Interviewer: What is the target, and where does the binder sit on it?

Designer: It is a DUF7681 family protein from Deinococcus, possibly just one domain of it. The site is mostly helical, with exposed nonpolar side chains among charged and polar ones. Every structure and binding effect we discuss is predicted by computation, not measured in a laboratory.

Interviewer: The target sequence is: MTHTESGPAPKDAFEYQAPTPEQITQITAVREALKTARDALLEHVPAGRCRALAITKIEECSMWSNKGIVFE

The starting design, a 73-residue minibinder, is: NFREVLEMYLRLADRAADRFSDEELAKMFLAHVIAANGGKKLSKEELEEAERAFEEFKERVEEVRRRRAAENQ

A model of the two together, with the target as the first chain:
């Protein structure tokens, strides 16, 4: 079996990182809005460097908003 | 499902490596996985799968950090 420690470790255990139900609701709401924006880019902006950069910014927005929700 | 979140994080590893601690990345990644799972708690199997995916991402982040340390010598 892959169990290498007795019980969960402190802060670095992955399971202890779970967000609260309220944070999950907030993250889900933001994720849905950003997915809508991403889909619009894919539909309306021609494939190319500009679209790729815009999608990357949406993904960065997702990471930063997620951090803001779960840590602040 | 969890592969999609992992692929997004892998695409962003270059930008994330210097911006977030490992603890921050773990919590952020797990939250994204739960959101991608419809906001539902992960089963034990799903949590283990998410942990494996996160470890793959961490290996990439460590590669980025090592590469940048070498470039700055």
């Amino acid at each position: 079996m892959t169990h290498t420690e007795s019980g969960p470790a402190p802060k670095d255990a992955f399971e202890y990182q779970a967000p609260t139900p309220e944070q999950i609701t907030q993250i889900t709401a933001v994720r849905e809005a950003l997915k809508t924006a991403r889909d619009a880019l894919l539909e309306h902006v021609p494939a190319g460097r500009c679209r790729a950069l815009a999608i990357t910014k949406i993904e960065e927005c997702s990471m930063w908003s997620n951090k803001g929700i779960v840590f602040e | 499902n969890f592969r999609e979140v992992l692929e997004m994080y892998l695409r962003l590893a270059d930008r994330a490596a210097d911006r977030f601690s490992d603890e921050e990345l773990a919590k952020m990644f797990l939250a994204h996985v739960i959101a991608a799972n419809g906001g539902k708690k992960l089963s034990k199997e799903e949590l283990e799968e998410a942990e494996r995916a996160f470890e793959e991402f961490k290996e990439r982040v460590e590669e980025v950090r090592r590469r940048r340390a070498a470039e700055n010598q």

How do they meet?

Designer: The binder's first helix runs along target Glu59, Glu60 and Met63. Its second spans target residues including Pro19, Asn66 and Phe71, and its third lies against target Phe14. Each variant is compared with the parent sequence, meaning the best design so far.

Interviewer: Rate Arg19Leu/Ala31Gly in the binder: does it help, hurt or make no difference?

Designer: It is predicted to help, and becomes the parent sequence. In the first helix, Arg19 only grazes target Trp64, whereas Leu19 rests against it, a nonpolar partner for the ring. In the second, Gly31 gives up alanine's packing with target Pro19. Binder Lys27 replaces Ile34 against that proline and loses its hydrogen bond to the backbone of target Val70, while binder Ala35 reaches target Thr28. Either mutation could account for the gain.

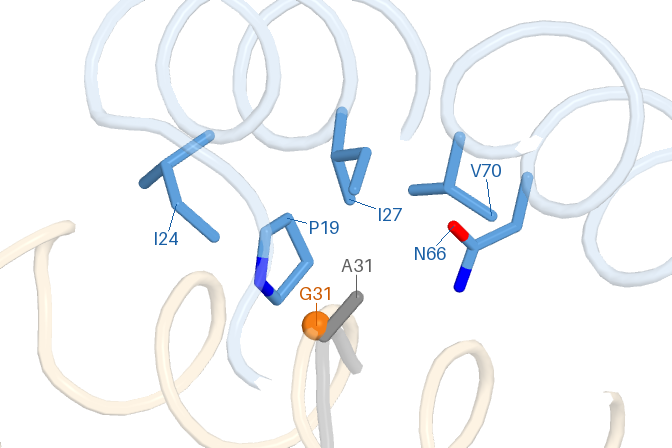
Binder Ala31Gly, with the old side chain in gray, the new residue in orange, and target Pro19, Ile24, Ile27, Asn66 and Val70 in blue. Dashes in these pictures mark polar contacts in a single prediction; some don't hold up in repeat predictions, and the text doesn't count them.

Interviewer: Is the Arg15Phe variant a stronger or weaker binder than the parent sequence?

Designer: Far stronger in the prediction, so it is carried forward. Arg15, in the first helix, forms a salt bridge with target Glu60. Phenylalanine loses that bridge but still lies against Glu60 and adds target Met63 and Trp64. Binder Ala16 also meets Met63. Covering this hydrophobic patch is probably worth more than an exposed charge pair, with which water competes.

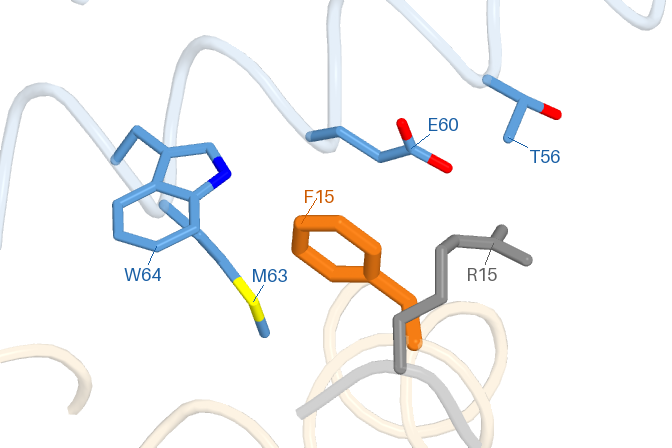
Binder Arg15Phe beside target Thr56, Glu60, Met63 and Trp64.

Interviewer: With Glu51Phe, would the binder hold the target more firmly?

Designer: No, it is expected to hold about as firmly, and the parent sequence stays. Glu51, in the third helix, already touches target Phe14. The ring keeps that contact and adds target Pro10 and Lys11, but extra contact at this edge apparently counts for little.

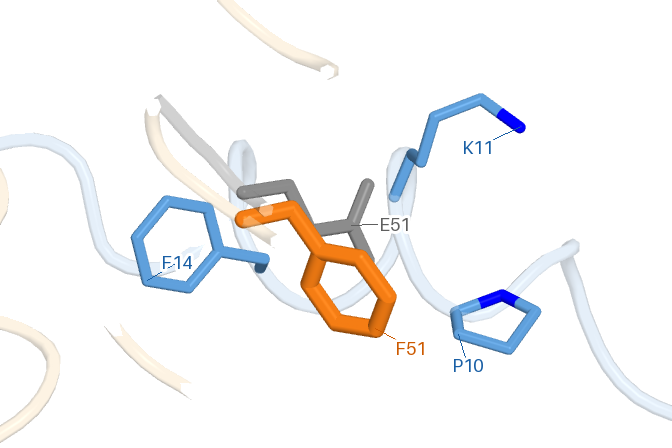
Binder Glu51Phe with target Pro10, Lys11 and Phe14.

Interviewer: What would you anticipate from Arg11Val?

Designer: A decline in predicted binding. Arg11, in the first helix, makes a salt bridge with target Glu59, which the short, uncharged valine scarcely reaches. A new bridge between binder Glu4 and target Arg31 does not appear to compensate. Valine is also less suited to a helix. Arg11 stays.

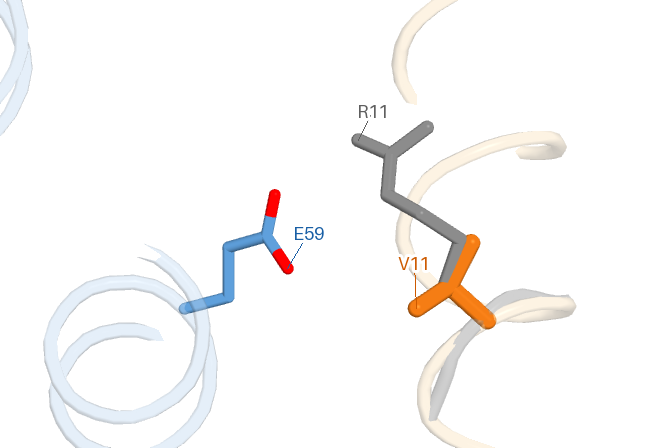
Binder Arg11Val near target Glu59.

Interviewer: Does Lys27Met/Ala50Tyr help, hurt or leave things level?

Designer: It hurts computed binding and is dropped. In the second helix, Lys27 lies along target Gln17, Pro19, Val70 and Phe71. Methionine keeps all but Pro19, which binder Leu30 picks up. In the third helix, Ala50 sits against target Phe14, while tyrosine finds no lasting partner, perhaps because it is too large for that spot. The cost could come from either mutation.

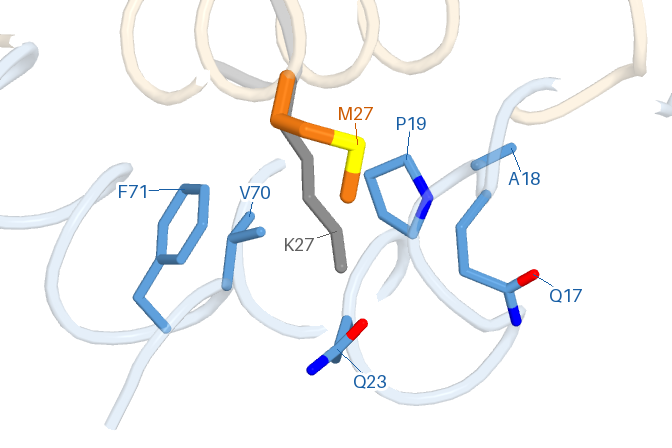
Binder Lys27Met among target Gln17, Pro19, Val70 and Phe71.

Interviewer: Is Gly31Leu/Glu51Met stronger or weaker?

Designer: Weaker, by prediction, so neither mutation is kept. Where glycine only skims the surface, leucine presses against target Pro19, Gln23, Ile24, Ile27 and Val70. Its neighbours trade contacts: binder Lys27 loses target Pro19 as Ile34 gains it, and binder Leu30 loses target Ala18. The bulk may disturb how the second helix sits, though Met51 also loses the contact with target Phe14, so the cause is unresolved.

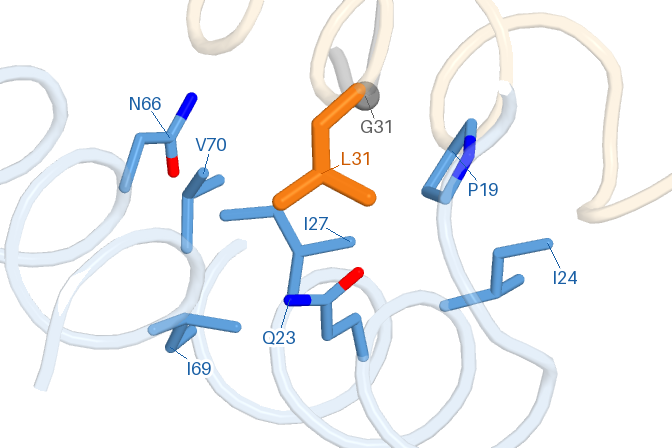
Binder Gly31Leu with target Pro19, Gln23, Ile24, Ile27 and Val70.

Interviewer: Would Lys27Arg give a firmer hold?

Designer: No, the modelled hold is less firm, and lysine stays. Arginine keeps the positive charge and the contacts with target Val70 and Phe71, but loses Gln17 and Pro19. That suggests the side chain's fit matters here, beyond its charge.

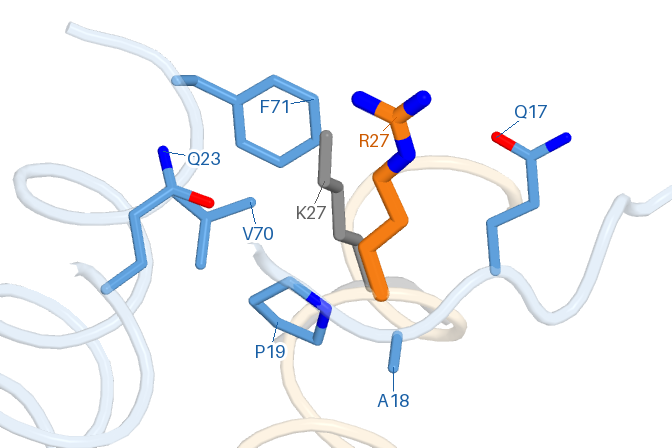
Binder Lys27Arg beside target Gln17, Pro19, Val70 and Phe71.

Interviewer: What outcome do you expect for Glu51Arg?

Designer: Essentially no predicted change, so it is not adopted. Arginine preserves the contact with target Phe14 and adds a salt bridge to target Asp12. A pair at the rim may gain little over being surrounded by water.

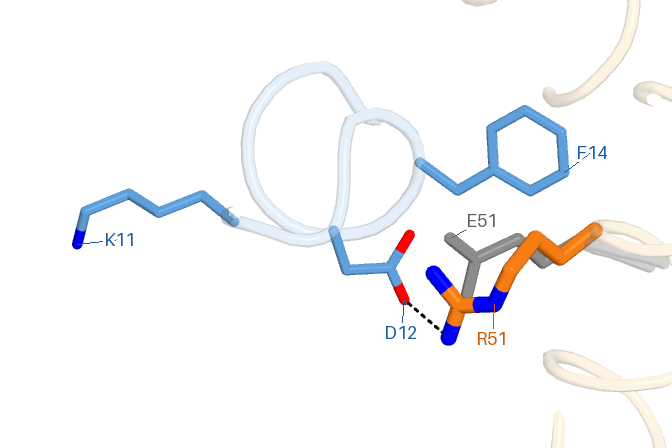
Binder Glu51Arg with target Lys11, Asp12 and Phe14.

Interviewer: How do you rate Phe15Ala?

Designer: It hurts predicted binding badly, and Phe15 stays. Alanine keeps no steady hold on target Glu60, Met63 or Trp64, and binder Ala16 loses Met63 too. Binder Glu4 gains a bridge to target Arg31, with no sign of rescue. This suggests the ring itself supplies the earlier gain, rather than just the removal of arginine.

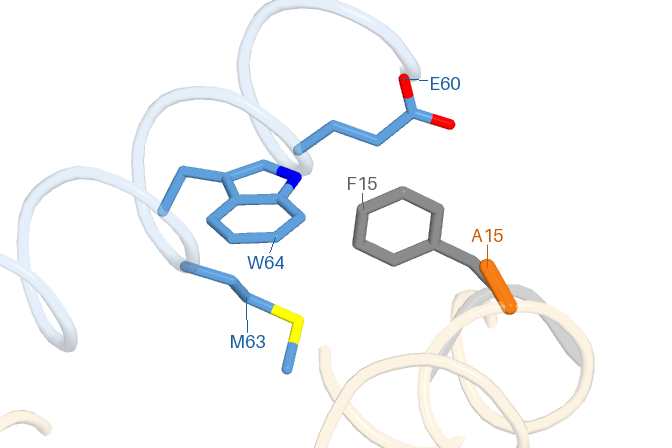
Binder Phe15Ala opposite target Glu60, Met63 and Trp64.

Interviewer: Does Phe20Arg make a stronger or weaker binder?

Designer: A far weaker one, as computed, and it is discarded. Phe20, in the loop between the first two helices, nestles against target Met63, Trp64 and Lys67. Arginine leaves them and merely brushes target Phe71. Packing is also lost between binder Ala16 and target Met63, and binder Glu24 and target Lys67. A positive charge probably suits neither the nonpolar patch nor the lysine beside it.

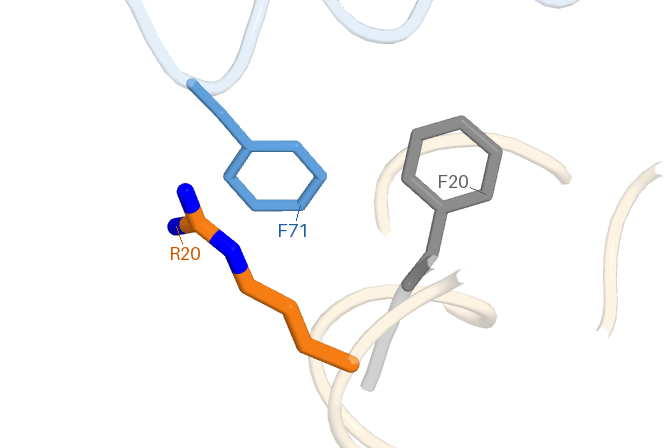
Binder Phe20Arg near target Phe71, with the old binder laid onto the new pose.

Interviewer: Would Leu47Ile tighten the grip?

Designer: No, the predicted grip is about the same, and leucine remains. In the third helix, Leu47 touches target Phe14 and Glu15. Isoleucine keeps only Glu15, and binder Lys27 loses target Gln17. Other binder residues surround Phe14, which may cushion the change.

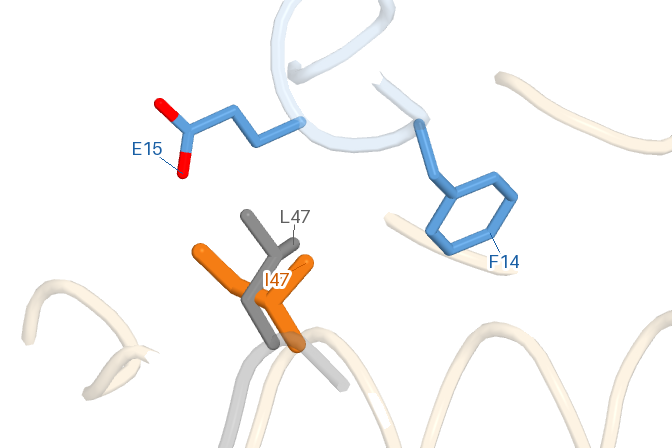
Binder Leu47Ile with target Phe14 and Glu15.

Interviewer: If you tried His32Glu, what would you anticipate?

Designer: An improvement in modelled binding, and it joins the parent sequence. His32, in the second helix, leans against target Ser62 and Asn66 and hydrogen bonds to both. Glutamate gives up the packing, keeps the hydrogen bonds and adds a salt bridge to target Arg31. The likely benefit is gaining a charge partner while still satisfying those polar groups.

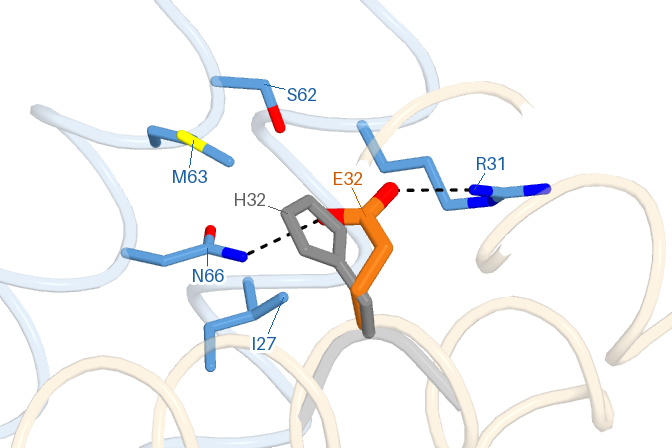
Binder His32Glu among target Arg31, Ser62 and Asn66.

Interviewer: Is Phe15Arg/Gly31Asn helpful, harmful or neutral?

Designer: Very harmful to predicted binding, so it is dropped. Arg15 regains the bridge to target Glu60 but abandons Met63 and Trp64. Asn31 makes fuller contact than glycine, meeting target Pro19, Ile27 and Val70, while binder Lys27 loses Pro19 and binder Leu30 loses target Gln17 and Ala18. The single mutations at position 15 point to the missing ring as a major cause; asparagine's share is unknown.

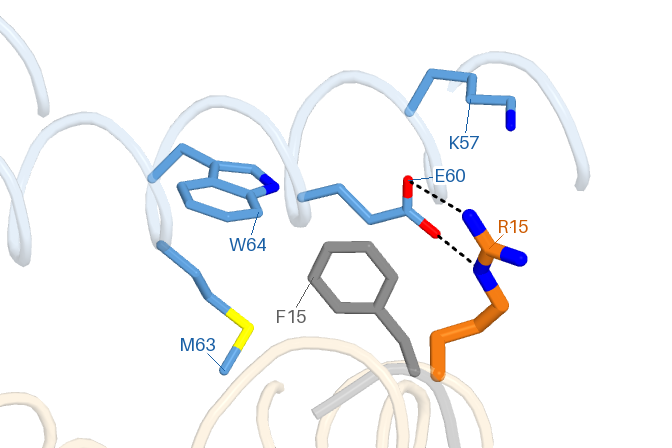
Binder Phe15Arg with target Lys57, Glu60, Met63 and Trp64.

Interviewer: Is Lys27Arg/Leu47Phe stronger or weaker than the parent sequence?

Designer: Neither. It is predicted to be about on par, and is not kept. Arg27 again loses target Pro19, but now retains Gln17 and hydrogen bonds to its backbone. Phe47 keeps target Glu15, while both it and binder Phe29 lack the earlier contacts with target Phe14. The hydrogen bond may explain why arginine is tolerated this time, but Phe47 and Glu32 also distinguish this variant from the earlier one.

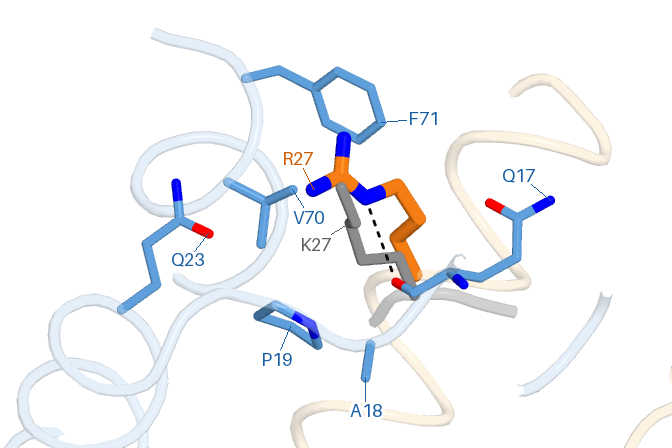
Binder Lys27Arg alongside target Gln17, Pro19, Val70 and Phe71.

Interviewer: Would the binder hold on more firmly with Leu12Tyr?

Designer: No, less firmly in the prediction, so leucine stays. Leu12, in the first helix, fits against target Glu59 and Met63. Tyrosine adds target Thr56 and Glu60 and a hydrogen bond to Glu59. However, binder Ala16 loses target Met63, Phe29 loses target Phe14, and the backbone of binder Met28 loses its hydrogen bond to target Asn66. The larger ring may nudge the binder out of position.

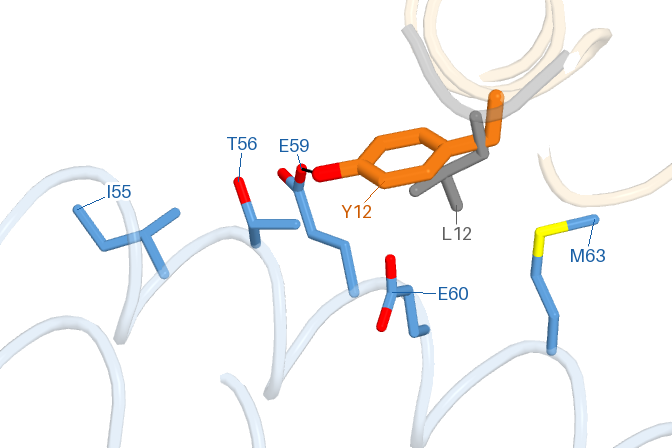
Binder Leu12Tyr beside target Thr56, Glu59, Glu60 and Met63.

Interviewer: What do you expect from Glu23Phe?

Designer: Essentially no change in computed binding, and the parent sequence stands. Glu23, in the second helix, hardly reaches target Gln17 and Phe71, whereas phenylalanine settles against both. That gain may be offset, because binder Met28 again loses its bond to target Asn66, and Phe29 its contact with target Phe14.

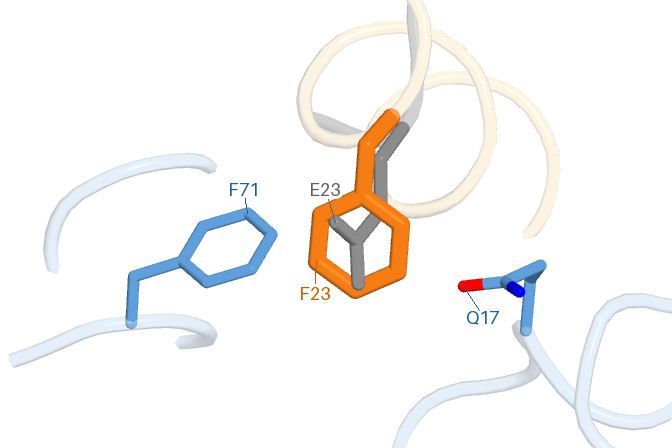
Binder Glu23Phe with target Gln17 and Phe71.

Interviewer: Which design comes out best overall?

Designer: The one carrying Arg15Phe/Arg19Leu/Ala31Gly/His32Glu. It is predicted to bind far better than the start, and its interface is modelled with confidence. Its sequence is: NFREVLEMYLRLADFAADLFSDEELAKMFLGEVIAANGGKKLSKEELEEAERAFEEFKERVEEVRRRRAAENQ

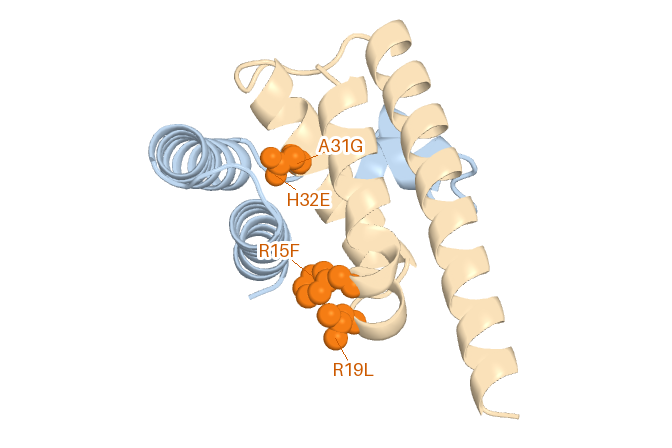
The whole final complex, with the target in pale blue, the binder in pale orange and the side chains that differ from the start as orange spheres.

Interviewer: So what does this target want from a binder?

Designer: The predictions chiefly favor hydrophobic cover for target Met63 and Trp64, from phenylalanines at binder positions 15 and 20. Leu19 adjoins them, though its benefit cannot be separated from that of Gly31. Around that patch, they favor binder Arg11 opposite target Glu59, Glu32 linking target Arg31, Ser62 and Asn66, and Lys27 lying across target Gln17, Pro19, Val70 and Phe71.

They argue against arginine at binder position 15 or 20, alanine at 15 and tyrosine at 12. Small residues look safer at 31 and 50, although that rests on paired mutations. Positions 23, 47 and 51 tolerate substitutions without gain. Added contacts alone are a poor guide, so check what a new side chain costs the rest of the interface.